# Side-chain swaps in a minibinder against an RsbW/RsbU protein

The surface covered by the binder was largely helical, with a hydrophobic patch, charged residues at its edges and an adjoining glycine-rich loop. It belonged to serine/threonine-protein kinase RsbW/sigma-B regulation protein RsbU (phosphoserine phosphatase) from Rhizobiales bacterium GAS191, possibly to a single domain. All structures and binding effects here were computed, and only experiments could confirm them.

Target sequence: MRSIKLTIRNDPADLSVLRETLDRFGAEQGIPGKALFALQVVLDEIVSNVIKYAWPEGGAHEVLVRLAADDTAVRIEVVDDGRPYDPREAPAPAQAAPGSRPRPGGVGIHMVKQLVDGFEYERVDEYNCVRLTKRCIVGARSQTEGPNDKRRA

Starting binder sequence: MSEEEEEREIERLIEKIKNLLKELEEELKSLIEANSSEERVEGPSFFFNFFSENFPLVLELVKQDMPYEDKIDKLSTLKRALETALKYL

Backbone model:
């Protein structure tokens, strides 16, 4: 299993670094396009929510992201030292309370739940830890292509 | 940036997303019309169904009272996801 980690600032501008890092990791590990698509959507949503909500008083903070892949799955861990916040408890869009400010994460978390196979949260000491799992066959770039492969037609 | 300019930019981004979704739909139709294998159609079909379900939810969300930057972020994320899906066709 191969893994990388990166630390980004709690700054929306750093989301582009994260997206680029995930693209590069996916290419290096041979993550299938459908799975890589899912991971880009979920990582954007989870990390943007941390940036927006983990530190209500603001200030400079960091978010740790770990990416790991084995033959059968890609795993993501997102760690922050912000206030306790389980993203899985965001309300569905149709269940948002009348008159309240809508929660930007409701629709997004609905999409996350559609796209991943595991979505876990744990508060450990002063840290929020979100763990995402996407099952897929990793490293499929070694597949043999024959001269008459109909996928090419 | 005025509220009118912000609304125009939101609508421009929505229109771009609609056009990308139309591209995805046309690619899926082309594969079906060519009697492509189930394996060839599965990915594009998944992408189209996913976006067809979720784009309307994002549209409802961005009509609500929320910061402009959040609206752009949600729409841009969806646009990038569509562009990524089209690359993998």
């Amino acid at each position: 299993m191969r893994s990388i980690k990166l630390t980004i600032r709690n700054d929306p501008a750093d989301l582009s670094v994260l997206r680029e890092t995930l693209d590069r990791f996916g290419a290096e590990q041979g993550i299938p396009g459908k799975a890589l698509f899912a991971l880009q959507v979920v990582l954007d949503e989870i990390v943007s929510n941390v940036i927006k909500y983990a530190w209500p008083e603001g200030g400079a903070h960091e978010v740790l992201v770990r990416l790991a892949a084995d033959d059968t799955a890609v795993r993501i861990e997102v760690v922050d030292d912000g206030r306790p916040y389980d993203p899985r408890e965001a309300p569905a869009p149709a269940q948002a309370a009348p008159g309240s400010r809508p929660r930007p994460g409701g629709v997004g978390i609905h999409m996350v739940k559609q796209l991943v196979d595991g979505f876990e949260y744990e508060r450990v000491d002063e840290y929020n830890c979100v763990r995402l799992t996407k099952r897929c066959i990793v490293g499929a770039r070694s597949q043999t292509e024959g001269p008459n492969d109909k996928r090419r037609a | 940036m005025s509220e009118e300019e912000e609304e125009r930019e939101i609508e421009r981004l929505i229109e771009k997303i609609k056009n990308l979704l139309k591209e995805l739909e046309e690619e899926l139709k082309s594969l079906i019309e060519a009697n492509s294998s189930e394996e060839r159609v599965e990915g594009p079909s998944f992408f189209f169904n996913f976006f067809s379900e979720n784009f309307p939810l994002v549209l409802e969300l961005v009509k609500q009272d929320m910061p402009y930057e959040d609206k752009i972020d949600k729409l841009s994320t969806l646009k990038r996801a569509l562009e990524t899906a089209l690359k993998y066709l």

The 89-residue binder faced the target mainly with helices 2 and 3. Each design was built on the running best and compared with it.

## 1. L57F/V58A

Both swaps lay in binder helix 2, where Leu57 grazed target Val107 and His110, and Val58 grazed Val107. The design ranked higher and became the running best.

Phe57 packed against target His110, while Ala58 and binder Lys74 settled against Val107. An aromatic ring may suit the histidine's flat face, and alanine may allow a closer approach, but the swaps were not tested separately.

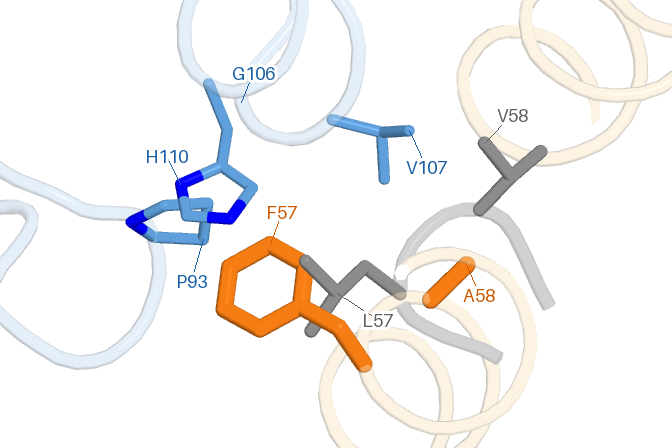
L57F/V58A near target Gly106, Val107 and His110, with old side chains gray, new ones orange and target residues blue. Here and below, any dashes link polar atoms that lie close in one sampled model; the text follows the consensus of the predictions, so the two can differ.

## 2. F46L/F57Y/D70A/L78N

In binder helix 2, Phe46 lay against target Lys34, Phe37 and Leu115, and Phe57 against His110. In helix 3, Asp70 had no consistent partner and Leu78 touched target Val107. This design scored far below the running best.

No reliable pose emerged. Shrinking Phe46 and making position 78 polar could each have weakened hydrophobic packing.

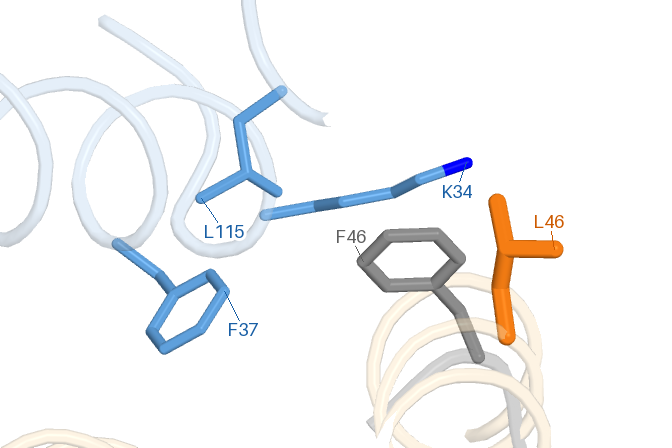
F46L, overlaid on the earlier design's pose, with target Lys34, Phe37 and Leu115.

## 3. F46Y/F50I/L61Q/K87M

Binder Phe46 and Phe50 shared target Phe37 and Leu115, with Phe46 also reaching Lys34, and Phe50 reaching Met111 and Gln114. Binder Leu61 brushed target Gly106 and Val107, and Lys87 formed a salt bridge with target Asp23. Computed binding went down sharply.

The binder shifted, and Tyr46, Ile50 and the unchanged Phe51 all lost target Phe37. Tyr46 hydrogen-bonded to the target's Gln114 backbone, Gln61 only skimmed Val107, and Met87 traded the salt bridge for contact with target Arg19. The new contacts apparently could not compensate for uncovering Phe37.

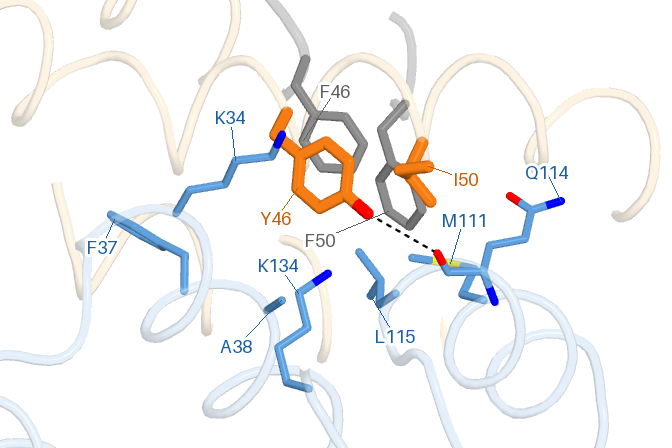
F50I and F46Y near target Lys34, Phe37, Met111, Gln114 and Leu115.

## 4. E42R/N54D

In binder helix 2, Glu42 paired with target Lys34, and Asn54 hydrogen-bonded to target Gln114. The swaps were predicted to destabilize the complex severely.

The binder could not be placed with confidence. Arg42 might repel the lysine, while Asp54 would remove a hydrogen-bond donor and add charge beside the hydrophobic patch. Either could have contributed.

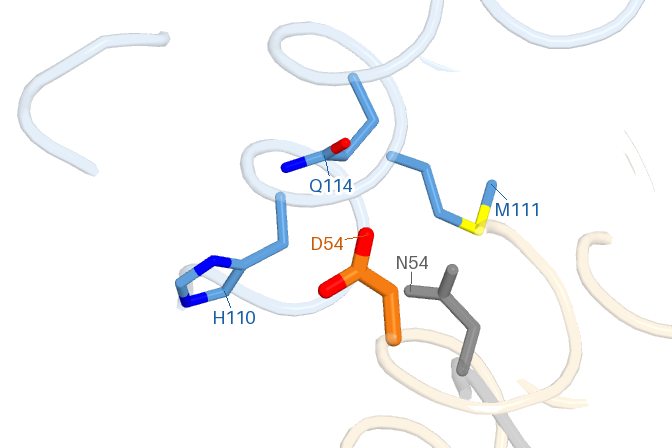
N54D beside target His110, Met111 and Gln114.

## 5. F50W/F57R/A58F/R80Q

Binder Phe50 sat among target Phe37, Met111, Gln114 and Leu115, Phe57 against His110, and Ala58 against Val107. Arg80 in binder helix 3 formed a salt bridge with target Asp44. Predicted affinity was much lower.

The model gave no dependable pose. Crowding at positions 50 and 58, loss of the ring at 57 and removal of the charge at 80 were all plausible causes.

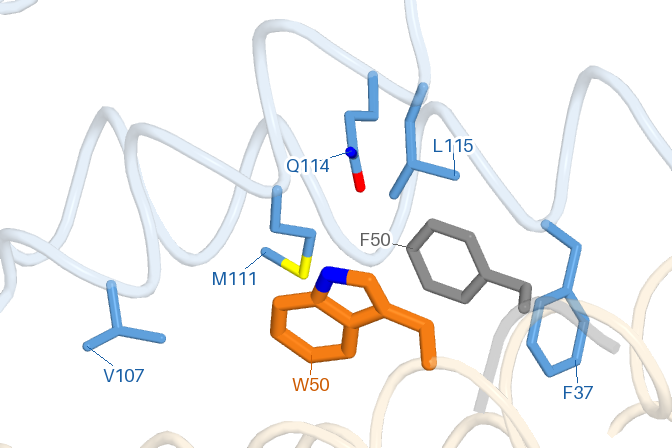
F50W among target Phe37, Val107, Met111, Gln114 and Leu115.

## 6. F51L

Phe51 in binder helix 2 rested against target Phe37. With this single swap, the design ranked far lower.

Leu51 made no lasting target contact, and the pose moved. Binder Phe57 gained target Val107, but Glu42 lost Lys34, Lys74 lost Val107 and Ala81 lost Met111. Leucine preserved hydrophobicity, so the ring's reach and shape probably helped seat the binder.

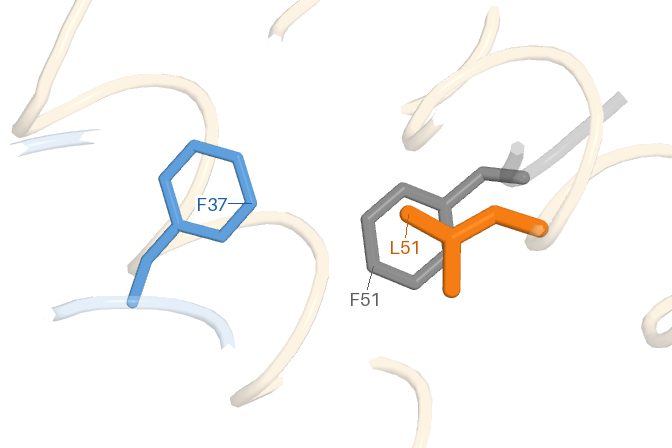
F51L next to target Phe37.

## 7. K74Q

Lys74 in binder helix 3 leaned on target Val107. Computed binding went up, and this design became the running best.

Gln74 hydrogen-bonded to the Val107 backbone, where a neutral amide was probably easier to bury than a charged amine. Binder Asn54 also gained target Met111, and Phe57 gained Val107, although Glu42 and Phe47 both lost target Lys34.

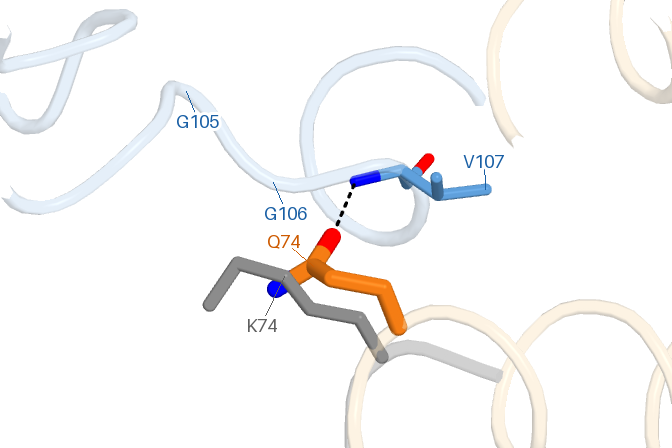
K74Q beside target Gly105, Gly106 and Val107.

## 8. D70T

Asp70 in binder helix 3 had no regular contact with the target. The design scored about level with the running best, which was retained.

Thr70 also found no partner, suggesting that charge mattered little here. Binder Asn54 lost target Met111 without evident cost.

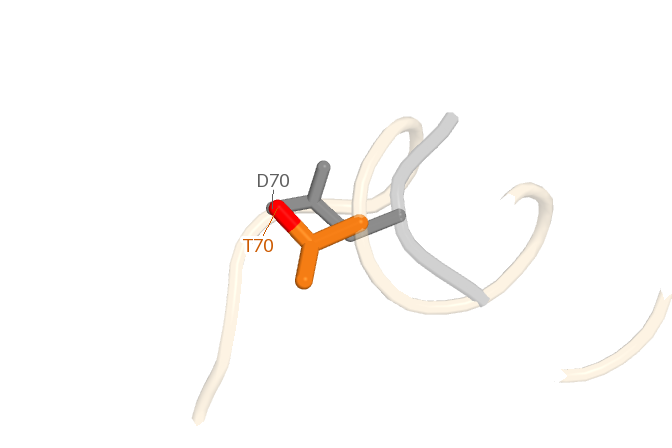
D70T, with no target residue close enough to be drawn.

## 9. F48V/D70T

Neither Phe48 in binder helix 2 nor Asp70 in helix 3 consistently touched the target. Predicted affinity was essentially unchanged, and neither swap was kept.

Both replacements stayed clear of the target. Unlike Phe51, Phe48 seemed dispensable, probably because it lay outside the interface.

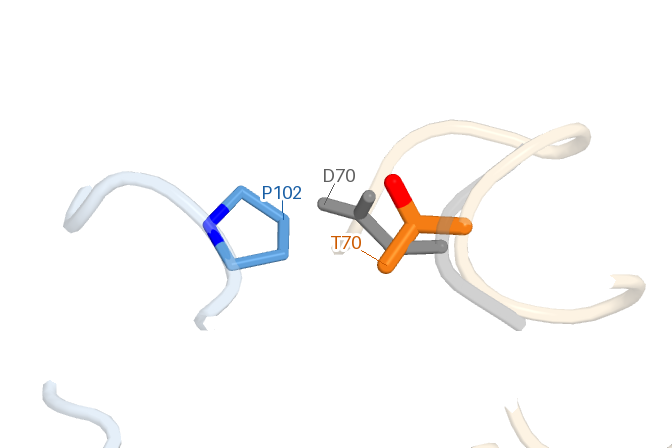
D70T near target Pro102.

## 10. F50L/N54T/F57I/M66I

Binder Phe50 covered target Phe37, Met111, Gln114 and Leu115. Binder Asn54 touched Met111 and hydrogen-bonded to His110 and Gln114, Phe57 met Val107 and His110, and the loop residue Met66 had no settled partner. The design scored below the running best.

In a shifted pose, binder Leu50, Phe46 and Phe51 all lost target Phe37. Thr54 packed against target Val107, His110 and Met111 without the hydrogen bonds. Ile57 kept its predecessor's partners, and Ile66 found none. As in design 3, poorer coverage of Phe37 was a likely factor.

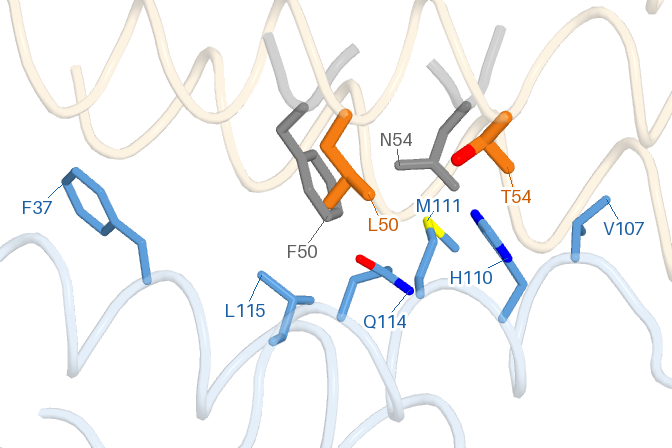
F50L and N54T near target Phe37, Val107, His110, Met111, Gln114 and Leu115.

## 11. D73E

Asp73 in binder helix 3 formed a salt bridge with target Lys52. Computed binding hardly moved, and the running best stood.

The longer Glu73 only brushed Lys52, suggesting that the exact geometry of this pair counted for little.

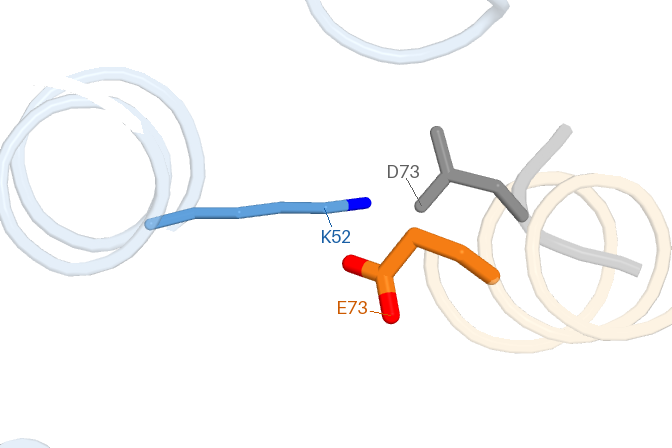
D73E beside target Lys52.

## 12. E7K/D73E

Glu7 in binder helix 1 had no persistent target contact, while Asp73 paired with target Lys52. The design ranked about the same and was not carried forward.

Lys7 did not engage the target. Glu73 formed the salt bridge this time, so either acid appeared adequate.

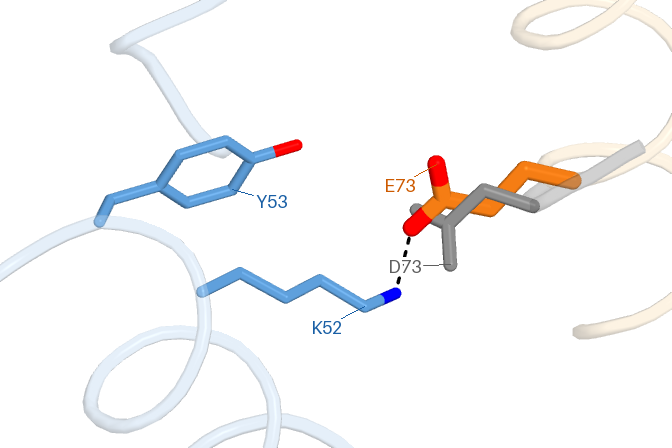
D73E with target Lys52 and Tyr53.

## 13. L61I

Leu61 in binder helix 2 lightly touched target Gly105 and Val107. The swap was predicted to leave the complex about as stable as before, and leucine was retained.

Ile61 packed more fully against Val107, yet brought no clear gain. Both isomers apparently fitted.

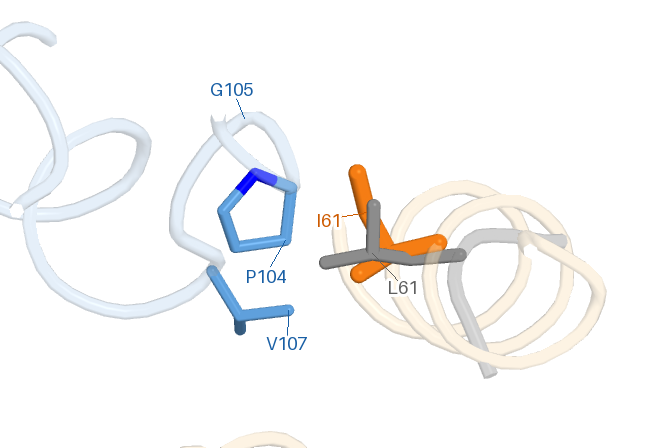
L61I near target Pro104, Gly105 and Val107.

## 14. E42D/G43A/F47Y/M66Y

Binder Glu42 and Gly43 in helix 2, and Met66 in the loop, lacked steady target contacts, while Phe47 touched target Phe37. Predicted affinity was higher, making this the running best.

Asp42 formed a salt bridge with target Lys34, Ala43 packed against the same lysine, and Tyr47 touched both Lys34 and Phe37. Tyr66 reached target Arg103, and binder Ala58 and Thr77 gained Val107. Pairing the lysine's charge while covering its aliphatic stem may have helped, as may alanine's helix preference, but no swap was isolated.

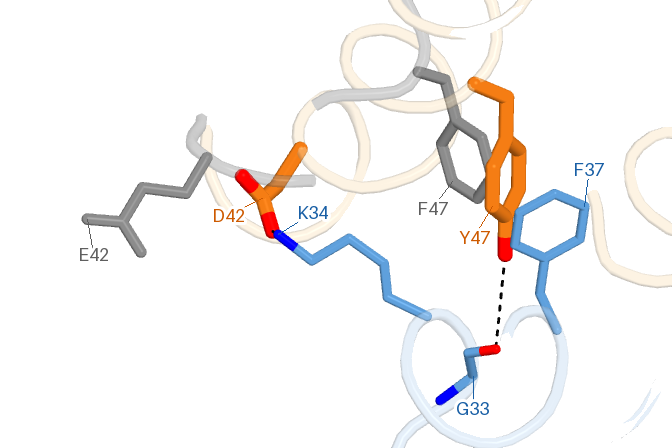
F47Y and E42D near target Gly33, Lys34 and Phe37.

## 15. L78F

Leu78 in binder helix 3 made only glancing contact with target Val107 and Met111. The design scored on a par with the running best and was not adopted.

Phe78 came no closer to engaging either residue, so the extra bulk apparently went unused. Binder Asn54 gained a hydrogen bond to target His110, while Tyr66 lost Arg103.

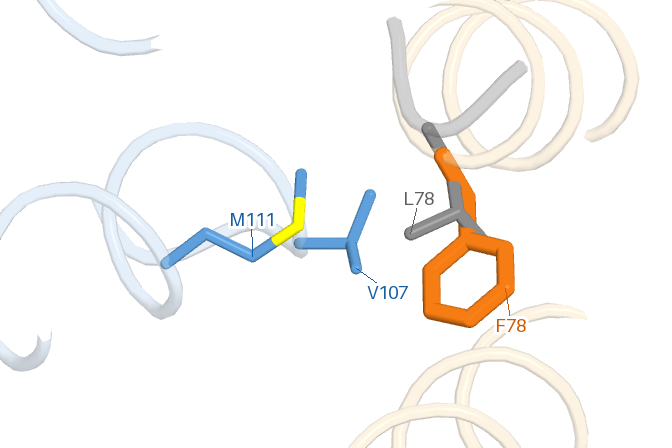
L78F beside target Val107 and Met111.

## What the target favored

Design 14 was the best overall, carrying E42D/G43A/F47Y/L57F/V58A/M66Y/K74Q. It ranked far higher than the starting binder, with a confidently predicted interface.

Final binder sequence: MSEEEEEREIERLIEKIKNLLKELEEELKSLIEANSSEERVDAPSFYFNFFSENFPFALELVKQDYPYEDKIDQLSTLKRALETALKYL

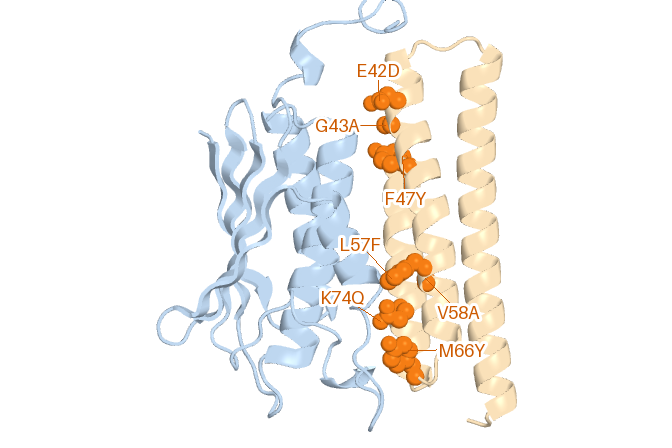
The final complex, with the target pale blue, the binder pale orange and side chains that differ from the start as orange spheres.

The predictions favored aromatic coverage of target Phe37 by binder Phe46, Tyr47, Phe50, Phe51 and Tyr88, with Phe50 extending to Met111 and Leu115. The evidence was clearest for Phe51, which was tested alone. Around target Val107 and His110, they favored a neutral amide at binder position 74 for the backbone hydrogen bond, and a ring at 57 paired with a small residue at 58. Binder Asn54 supplied a hydrogen bond to target Gln114.

At the edges, the favored design matched charges: binder Asp42 with target Lys34, Asp73 with Lys52, Arg80 with Asp44 and Lys87 with Asp23. Binder positions 7, 48, 61, 70, 73 and 78 each tolerated a swap without clear predicted benefit.

The predictions argued most directly against shrinking binder Phe51. They also disfavored replacing Phe46 or Phe50, enlarging Ala58, losing the Asn54 amide and placing a positive charge opposite target Lys34, although those changes were tested only in combinations.